The target is citrate lyase acyl carrier protein from Eubacteriales, or possibly one domain of it: MRMTGHAGFDKPQDCSVTVTLRDAGGVEIFLQSKQEKLFGGAIRSCAESCLEELGVENALVEIQDYGCLDFAIRARLKTAVRRARGAEHG

The starting antibody Fv, numbered sequentially along each chain, is: VH: QVQLQESGPGLVKPSQTLSLTCSFSGFSLSSSDYILGWIRQPSGKGLEWLAYINWEGETAYNPSLKSRLTISKDTSKNQVSLKITSVTAADTAVYFCARYITIRFDYWGQGTLVTVSS VL: DIQMTQSTSSLSASVGDRVTITCRASQRINNALAWYQQKPGKAVKLLIYYAKRLESGVPSRFSGSGSGTDYTLTISSLQQEDFATYFCQQKFGLTFTFGQGTKLEIK

Co-folded model of the target and the binder:
């Protein structure tokens, strides 16, 4: 039923990450960042690496970056994937 | 299936506090990490975002209205509430509850009309 | 704050027509844009997000295009049920703003 997971919040120095698991289509990453021209490639690479480690093959991945650090982006991604796979908040 | 239902007073007198409740089903804030928000539409006008809240209780408000708005949740009842203090005729609108997911509101209630009568 | 402008407040068309509705942002919004359909007395319906991505369950006659500040919703072959008001909405920053709406009337 719920193939979508979200983590983070729309606030300064955070990011909002949504993962929607799919049956096909590979990984698509939509990145919204004021830093996209300078750091968009690095952010995308970080996300792709994280998704590969988690075994995510087909997903829509939406990232709104408000100044988030790479380790925080990875943490939000891991949480979003876990929630898309059916995990609940504690 | 996802459903959202607004509940409000219908009529409110100027200077009073307007209270709205959104009851939802088909998802849980704690299980899906969706965000619930409020949007209003004055008669014949466009849509205006008011506020939203996540399962942890983090909130965001429209800055132009922030001083008069309070959004809250009751996760055990699957409800989100909005209060607007010191209402005037300008607060007359249809009020919508909607579910937010990254940049968009994917499910909306049918709306409830609130009239501020002087 | 980012203002969204829909310069056409209403337009008329016939069933089968190709219809185009435009939306302009006061600054570049990097495709952080959604389109909605509103019918009187009914829940608002999400059609398009990220400017071009079709929401699940929305008919393929709906499509979105544009970039930067200028965005377009297209209905390739207008159907009777498409009579409605259409809004754009941005979320590039920390707040939401909506266009004023374009009412589509069927001749």
């Amino acid at each position: 039923m719920r193939m979508t997971g979200h983590a983070g919040f729309d606030k300064p120095q955070d990011c909002s990450v949504t993962v929607t698991l799919r049956d096909a289509g590979g990984v698509e990453i939509f990145l919204q960042s004021k830093q996209e021209k300078l750091f968009g490639g690095a952010i995308r690479s970080c996300a792709e690496s994280c998704l590969e480690e988690l075994g995510v093959e087909n997903a829509l991945v939406e990232i709104q970056d408000y100044g988030c650090l790479d380790f925080a982006i990875r943490a939000r991604l891991k949480t979003a994937v876990r929630r898309a796979r059916g995990a609940e908040h504690g | 299936q996802v459903q959202l239902q607004e509940s409000g007073p219908g009529l409110v007198k100027p200077s009073q506090t307007l209270s709205l409740t959104c009851s939802f089903s088909g998802f849980s804030l704690s299980s899906s990490d969706y965000i619930l928000g409020w949007i209003r539409q004055p008669s014949g006008k466009g849509l205006e975002w008011l506020a939203y809240i996540n399962w942890e209780g983090e909130t965001a408000y429209n800055p132009s209205l922030k001083s008069r708005l309070t959004i809250s949740k009751d996760t055990s009842k699957n409800q989100v509430s909005l209060k607007i203090t010191s209402v005037t005729a300008a607060d007359t609108a249809v009020y919508f509850c909607a579910r937010y997911i990254t940049i968009r509101f994917d499910y909306w209630g049918q709306g409830t009309l609130v009239t501020v009568s002087s | 704050d980012i203002q969204m402008t829909q310069s056409t407040s209403s337009l008329s068309a016939s069933v089968g027509d190709r219809v185009t509705i435009t939306c302009r942002a006061s600054q570049r919004i990097n495709n952080a844009l959604a389109w909605y359909q509103q019918k009187p007395g009914k829940a608002v319906k999400l059609l398009i997000y990220y400017a071009k991505r079709l929401e699940s369950g929305v008919p393929s006659r709906f499509s979105g295009s544009g970039s930067g500040t200028d965005y377009t919703l297209t209905i390739s072959s207008l159907q009777q049920e498409d009579f409605a008001t259409y809004f754009c909405q941005q979320k590039f920053g920390l707040t939401f703003t909506f266009g004023q709406g374009t009412k589509l009337e069927i001749k």

All structures and binding effects described here are computed predictions, not measurements.

The first variant is heavy I35V+I103Y, replacing isoleucines that rest against target Phe9 and Gln64, respectively. Predicted binding is far weaker than for the starting Fv, which remains the working design. No reliable pose emerges, so contacts cannot explain the loss or assign it to either change.

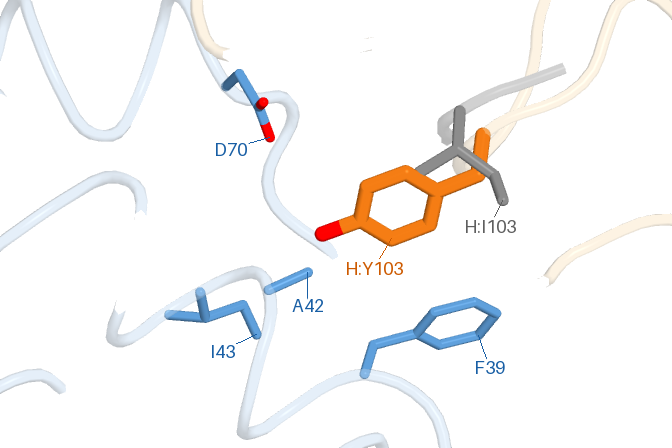
Heavy I103Y near target Phe39, Ile43 and Asp70, with the old binder overlaid on the new pose (old side chain gray, new orange, target residues blue). Only one of the repeated predictions is pictured each time, with dashes for its possible hydrogen bonds; a bond that most other predictions lack is treated as absent in the text.

Heavy Y100R replaces a CDR-H3 tyrosine that hydrogen-bonds to target Asp10 and Gln64. The change is predicted to strengthen binding and enters the working design. Arg100 forms a salt bridge with Asp10, suggesting that this carboxylate prefers a positive partner to a neutral hydroxyl. Elsewhere, heavy Thr102 gains a hydrogen bond to target Glu62, while those to target His89 disappear.

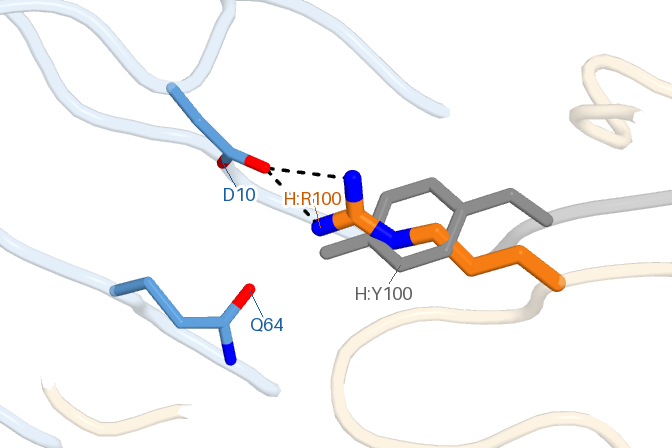
Heavy Y100R with target Asp10 and Gln64.

In heavy S32F + light Y50F, the original serine has no stable target contact, whereas the tyrosine lies against target Phe30, Gln32 and Glu62 and hydrogen-bonds to Glu62 and Gln64. The pair is computed to be unfavorable and is dropped. Heavy Phe32 reaches target Arg83; light Phe50 still touches Phe30 and Glu62 but loses Gln32 and the hydrogen bonds. The missing hydroxyl is a plausible cause, although its effect is not isolated.

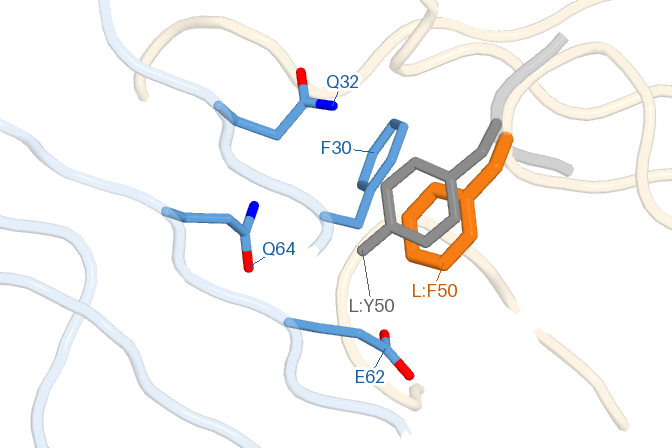
Light Y50F with target Phe30, Gln32, Glu62 and Gln64.

Heavy Y52R + light L94D alters two residues facing the same target loop. The tyrosine contacts target Phe9 and hydrogen-bonds to Asp10, and the leucine nestles among target Asp10, Lys11, Pro12 and Tyr66. This variant is expected to hurt binding severely and is not kept. It cannot be placed on the target with confidence, so repulsion between light Asp94 and target Asp10 is only a conjecture.

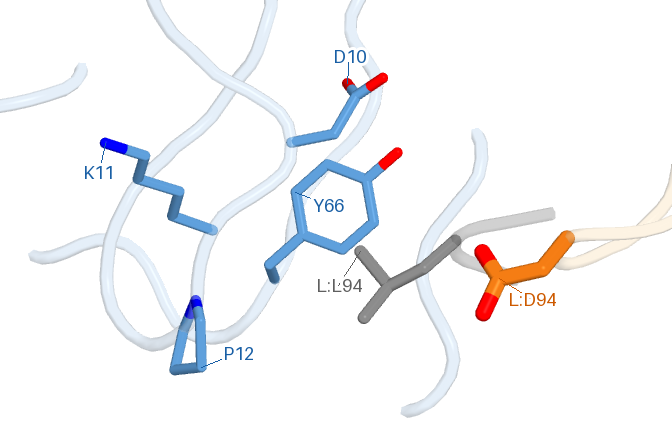
Light L94D with target Asp10, Lys11, Pro12 and Tyr66.

Heavy N54F+T102R enlarges an asparagine beside target Phe9 and a threonine that touches target Thr18 and hydrogen-bonds to Glu62. Predicted binding is weaker, and the working design stands. Heavy Phe54 contacts target His6 and Phe9, while heavy Arg102 hydrogen-bonds to target His6, Ser16, Thr18 and Gln64 but not to Glu62. The added contacts do not explain the result; they may fail to repay the cost of confining and desolvating a long, charged side chain.

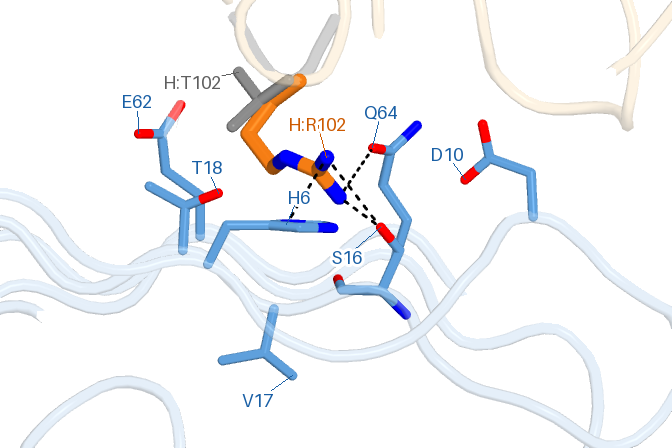
Heavy T102R with target His6, Ser16, Thr18, Glu62 and Gln64.

Light Y50K+G93E changes the tyrosine spanning target Phe30, Gln32, Glu62 and Gln64, together with a glycine that grazes target Tyr66. The combination is predicted to weaken binding and is set aside. Light Glu93 gains a salt bridge to target Lys34, and light Lys50 hydrogen-bonds to Gln32 instead of Glu62 and Gln64. Losing the tyrosine's ring and hydroxyl probably outweighs the new charge pair.

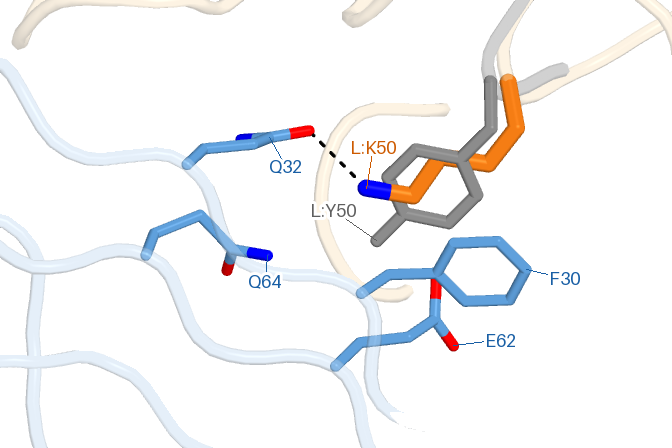
Light Y50K with target Phe30, Gln32, Glu62 and Gln64.

Light R53K exchanges an arginine that pairs with target Glu28, leans on Phe30 and sits near the like-charged target Arg22. Predicted binding is essentially unchanged, so the arginine stays. Lysine preserves the salt bridge and the Phe30 contact without the close approach to Arg22, suggesting that either basic residue can serve here.

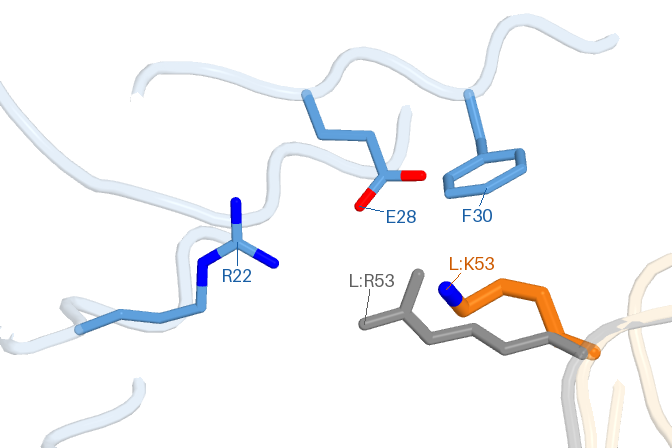
Light R53K with target Arg22, Glu28 and Phe30.

Heavy D33S+R104Y replaces an aspartate that contacts target His6 and hydrogen-bonds to its backbone, and an arginine salt-bridged to target Glu62. These changes are expected to hurt binding and are not carried forward. Heavy Ser33 retains the His6 interactions, but heavy Tyr104 only brushes Glu62, making the lost salt bridge the likelier cause.

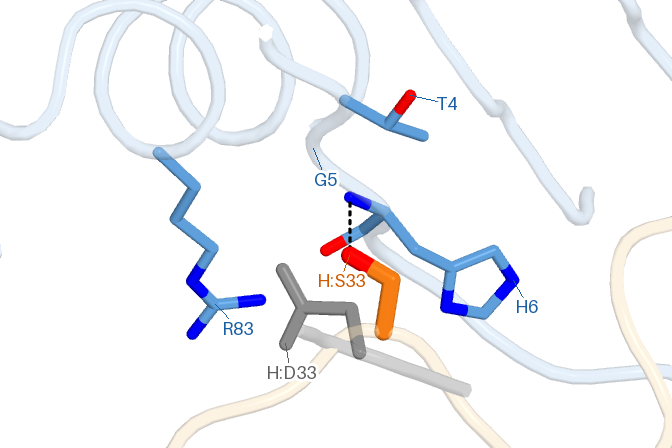
Heavy D33S with target Thr4, Gly5, His6 and Arg83.

Heavy N54D+T102S returns to the asparagine on target Phe9 and the threonine on target Thr18 and Glu62. The pair is computed to be favorable, and both changes join the working design. Heavy Ser102 gives up Thr18 but hydrogen-bonds to target Gln64 as well as Glu62, while heavy Asp54 hardly reaches Phe9. A smaller hydroxyl side chain may orient more easily on this polar strand, though either change could supply the gain.

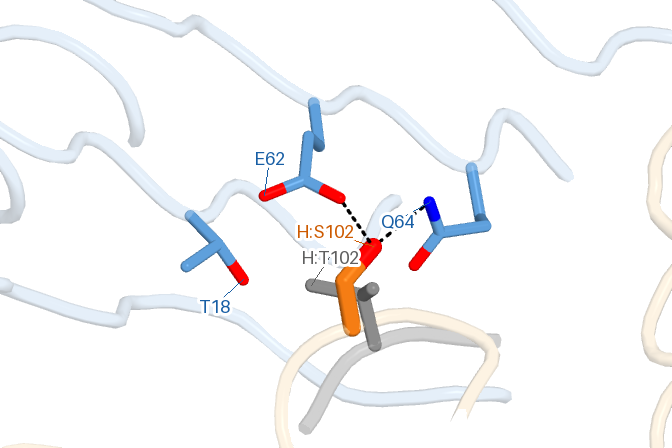
Heavy T102S with target Thr18, Glu62 and Gln64.

Heavy Y52I+R104N substitutes the tyrosine engaging target Phe9 and Asp10 and the arginine paired with target Glu62. Predicted binding is much weaker, and neither change is retained. Heavy Ile52 keeps Phe9 but cannot hydrogen-bond to Asp10 through its side chain, and heavy Asn104 makes no lasting contact. Depriving both target carboxylates of a partner likely contributes to the large loss.

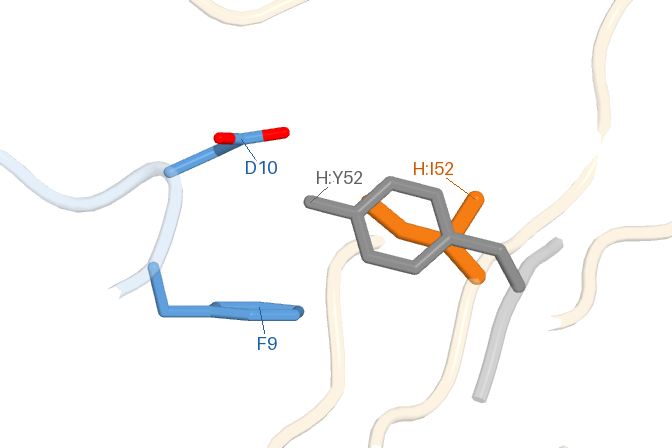
Heavy Y52I with target Phe9 and Asp10.

Heavy R104Y + light A32I changes that same arginine and an alanine lying against target Gln32. The variant is computed to be strongly unfavorable and is discarded. The pose shifts, with heavy Tyr104 hydrogen-bonding to target Arg2 and light Ile32 touching target Phe30 and Gln32. The loss exceeds that of the earlier variant containing R104Y, so crowding by the isoleucine may compound the missing salt bridge.

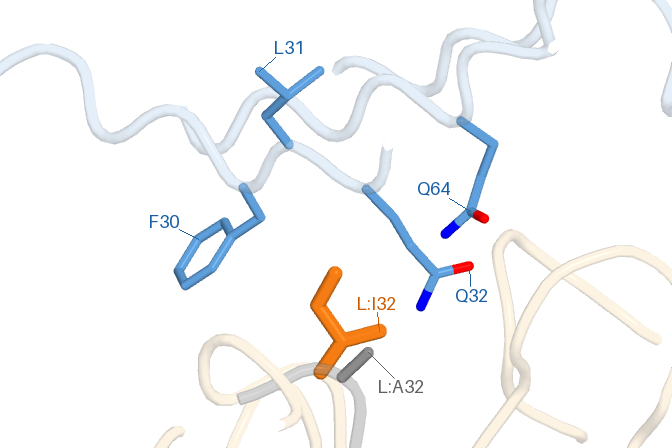
Light A32I with target Phe30, Leu31, Gln32 and Gln64, with the old binder overlaid on the new pose.

Light G93Y+L94I involves the glycine at the edge of target Tyr66 and the leucine touching target Asp10, Lys11, Pro12 and Tyr66. The computed effect is about neutral, leaving the working design as it is. Light Tyr93 settles against target Lys34 and Tyr66, whereas light Ile94 keeps only Tyr66. Packing gained at one position may offset packing lost at the other.

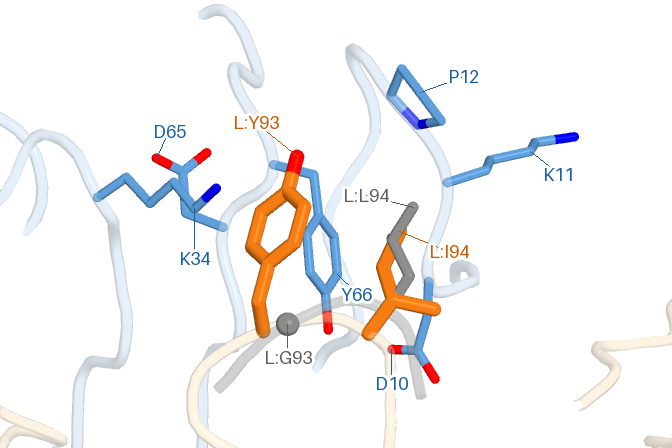
Light G93Y+L94I with target Asp10, Lys11, Pro12, Lys34 and Tyr66.

Heavy D33V+D54S replaces two aspartates. The first now lies along target Thr4, Gly5 and His6, hydrogen-bonding to the His6 backbone and to His89; the second skims target Phe9. This variant is expected to help binding and becomes the working design. Heavy Val33 rests on Thr4 and Gly5, heavy Ser54 has no consistent contact, and heavy Ser32 takes over the bond to the His6 backbone. Light Tyr50 also regains its hydrogen bond to target Gln64. Valine may cover the target strand at a lower desolvation cost than aspartate, but the two changes are not separated.

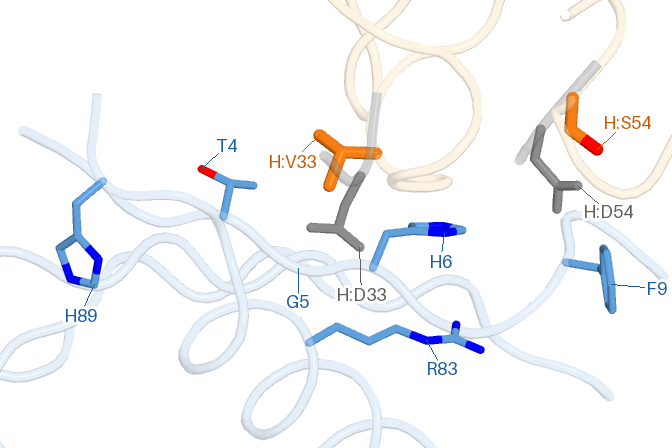
Heavy D33V+D54S with target Thr4, Gly5, His6, Phe9 and His89.

Light G93D puts a carboxylate where glycine makes glancing contact with target Tyr66. Predicted binding stays about the same, and glycine is retained. The aspartate likewise scarcely meets Tyr66, so it probably has little to gain or disturb.

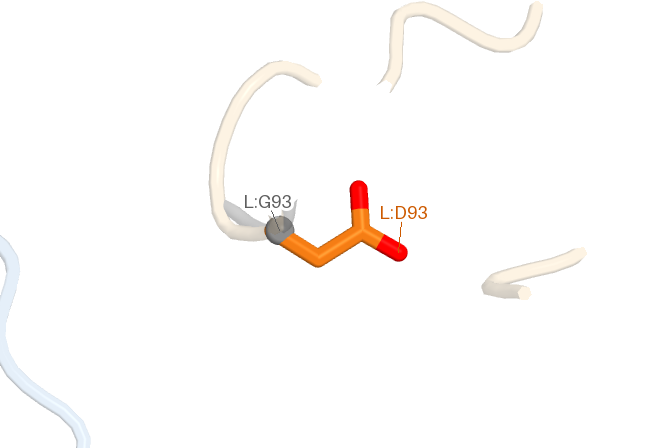
Light G93D, with no target residue near enough to be drawn.

Heavy S32T+R100Q alters the serine hydrogen-bonded to target His6 and the arginine paired with target Asp10. Together they are predicted to weaken binding, and they are not adopted. Heavy Thr32 trades His6 for contact with target Arg83, heavy Gln100 only just reaches Asp10, and heavy Tyr52 loses its hydrogen bond to Asp10. This fits a preference for positive charge at heavy position 100, although the lost His6 bonds may also matter.

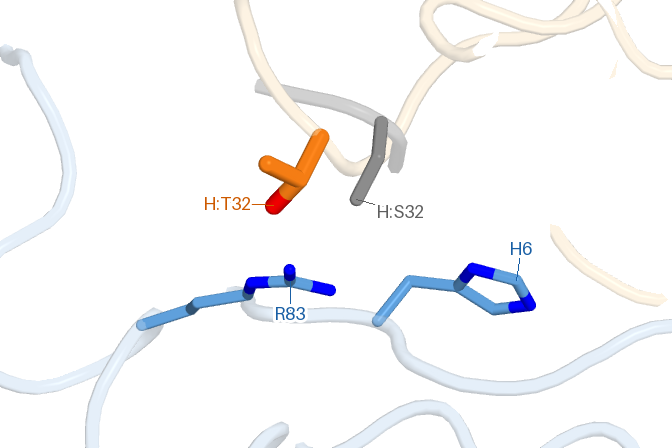
Heavy S32T with target His6 and Arg83.

The best design overall carries heavy D33V+N54S+Y100R+T102S with an unchanged light chain, and its predicted binding is far stronger than that of the starting Fv. Its sequence is: VH: QVQLQESGPGLVKPSQTLSLTCSFSGFSLSSSVYILGWIRQPSGKGLEWLAYISWEGETAYNPSLKSRLTISKDTSKNQVSLKITSVTAADTAVYFCARRISIRFDYWGQGTLVTVSS VL: DIQMTQSTSSLSASVGDRVTITCRASQRINNALAWYQQKPGKAVKLLIYYAKRLESGVPSRFSGSGSGTDYTLTISSLQQEDFATYFCQQKFGLTFTFGQGTKLEIK

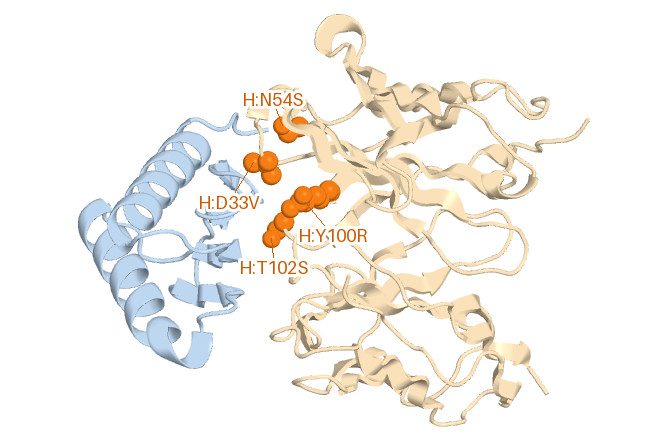
The whole final complex, with the target pale blue, the binder pale orange and side chains that differ from the start as orange spheres.

The predictions favor a binder that gives target Asp10 and Glu62 both positive charges and hydroxyl partners. In the confidently modelled final interface, Asp10 is held by heavy Arg100, light Lys91 and heavy Tyr52, and Glu62 by heavy Arg104, heavy Ser102 and light Tyr50, the last two also bonding to target Gln64. Only the benefit of heavy Arg100 is isolated by a single change; the other roles are inferred from combined changes or from contacts alone.

Around this core, the models favor serine at heavy 32 for target His6, a compact nonpolar residue at heavy 33 for target Thr4 and Gly5, and a small one at heavy 54. Light 53 accepts arginine or lysine opposite target Glu28, light 94 suits an aliphatic residue against target Tyr66, and light 93 appears tolerant. The predictions argue against removing the charge at heavy 100 or 104, replacing the tyrosines at heavy 52 or light 50, and, more tentatively, adding bulk at heavy 32, heavy 102 or light 32, even when it creates new contacts.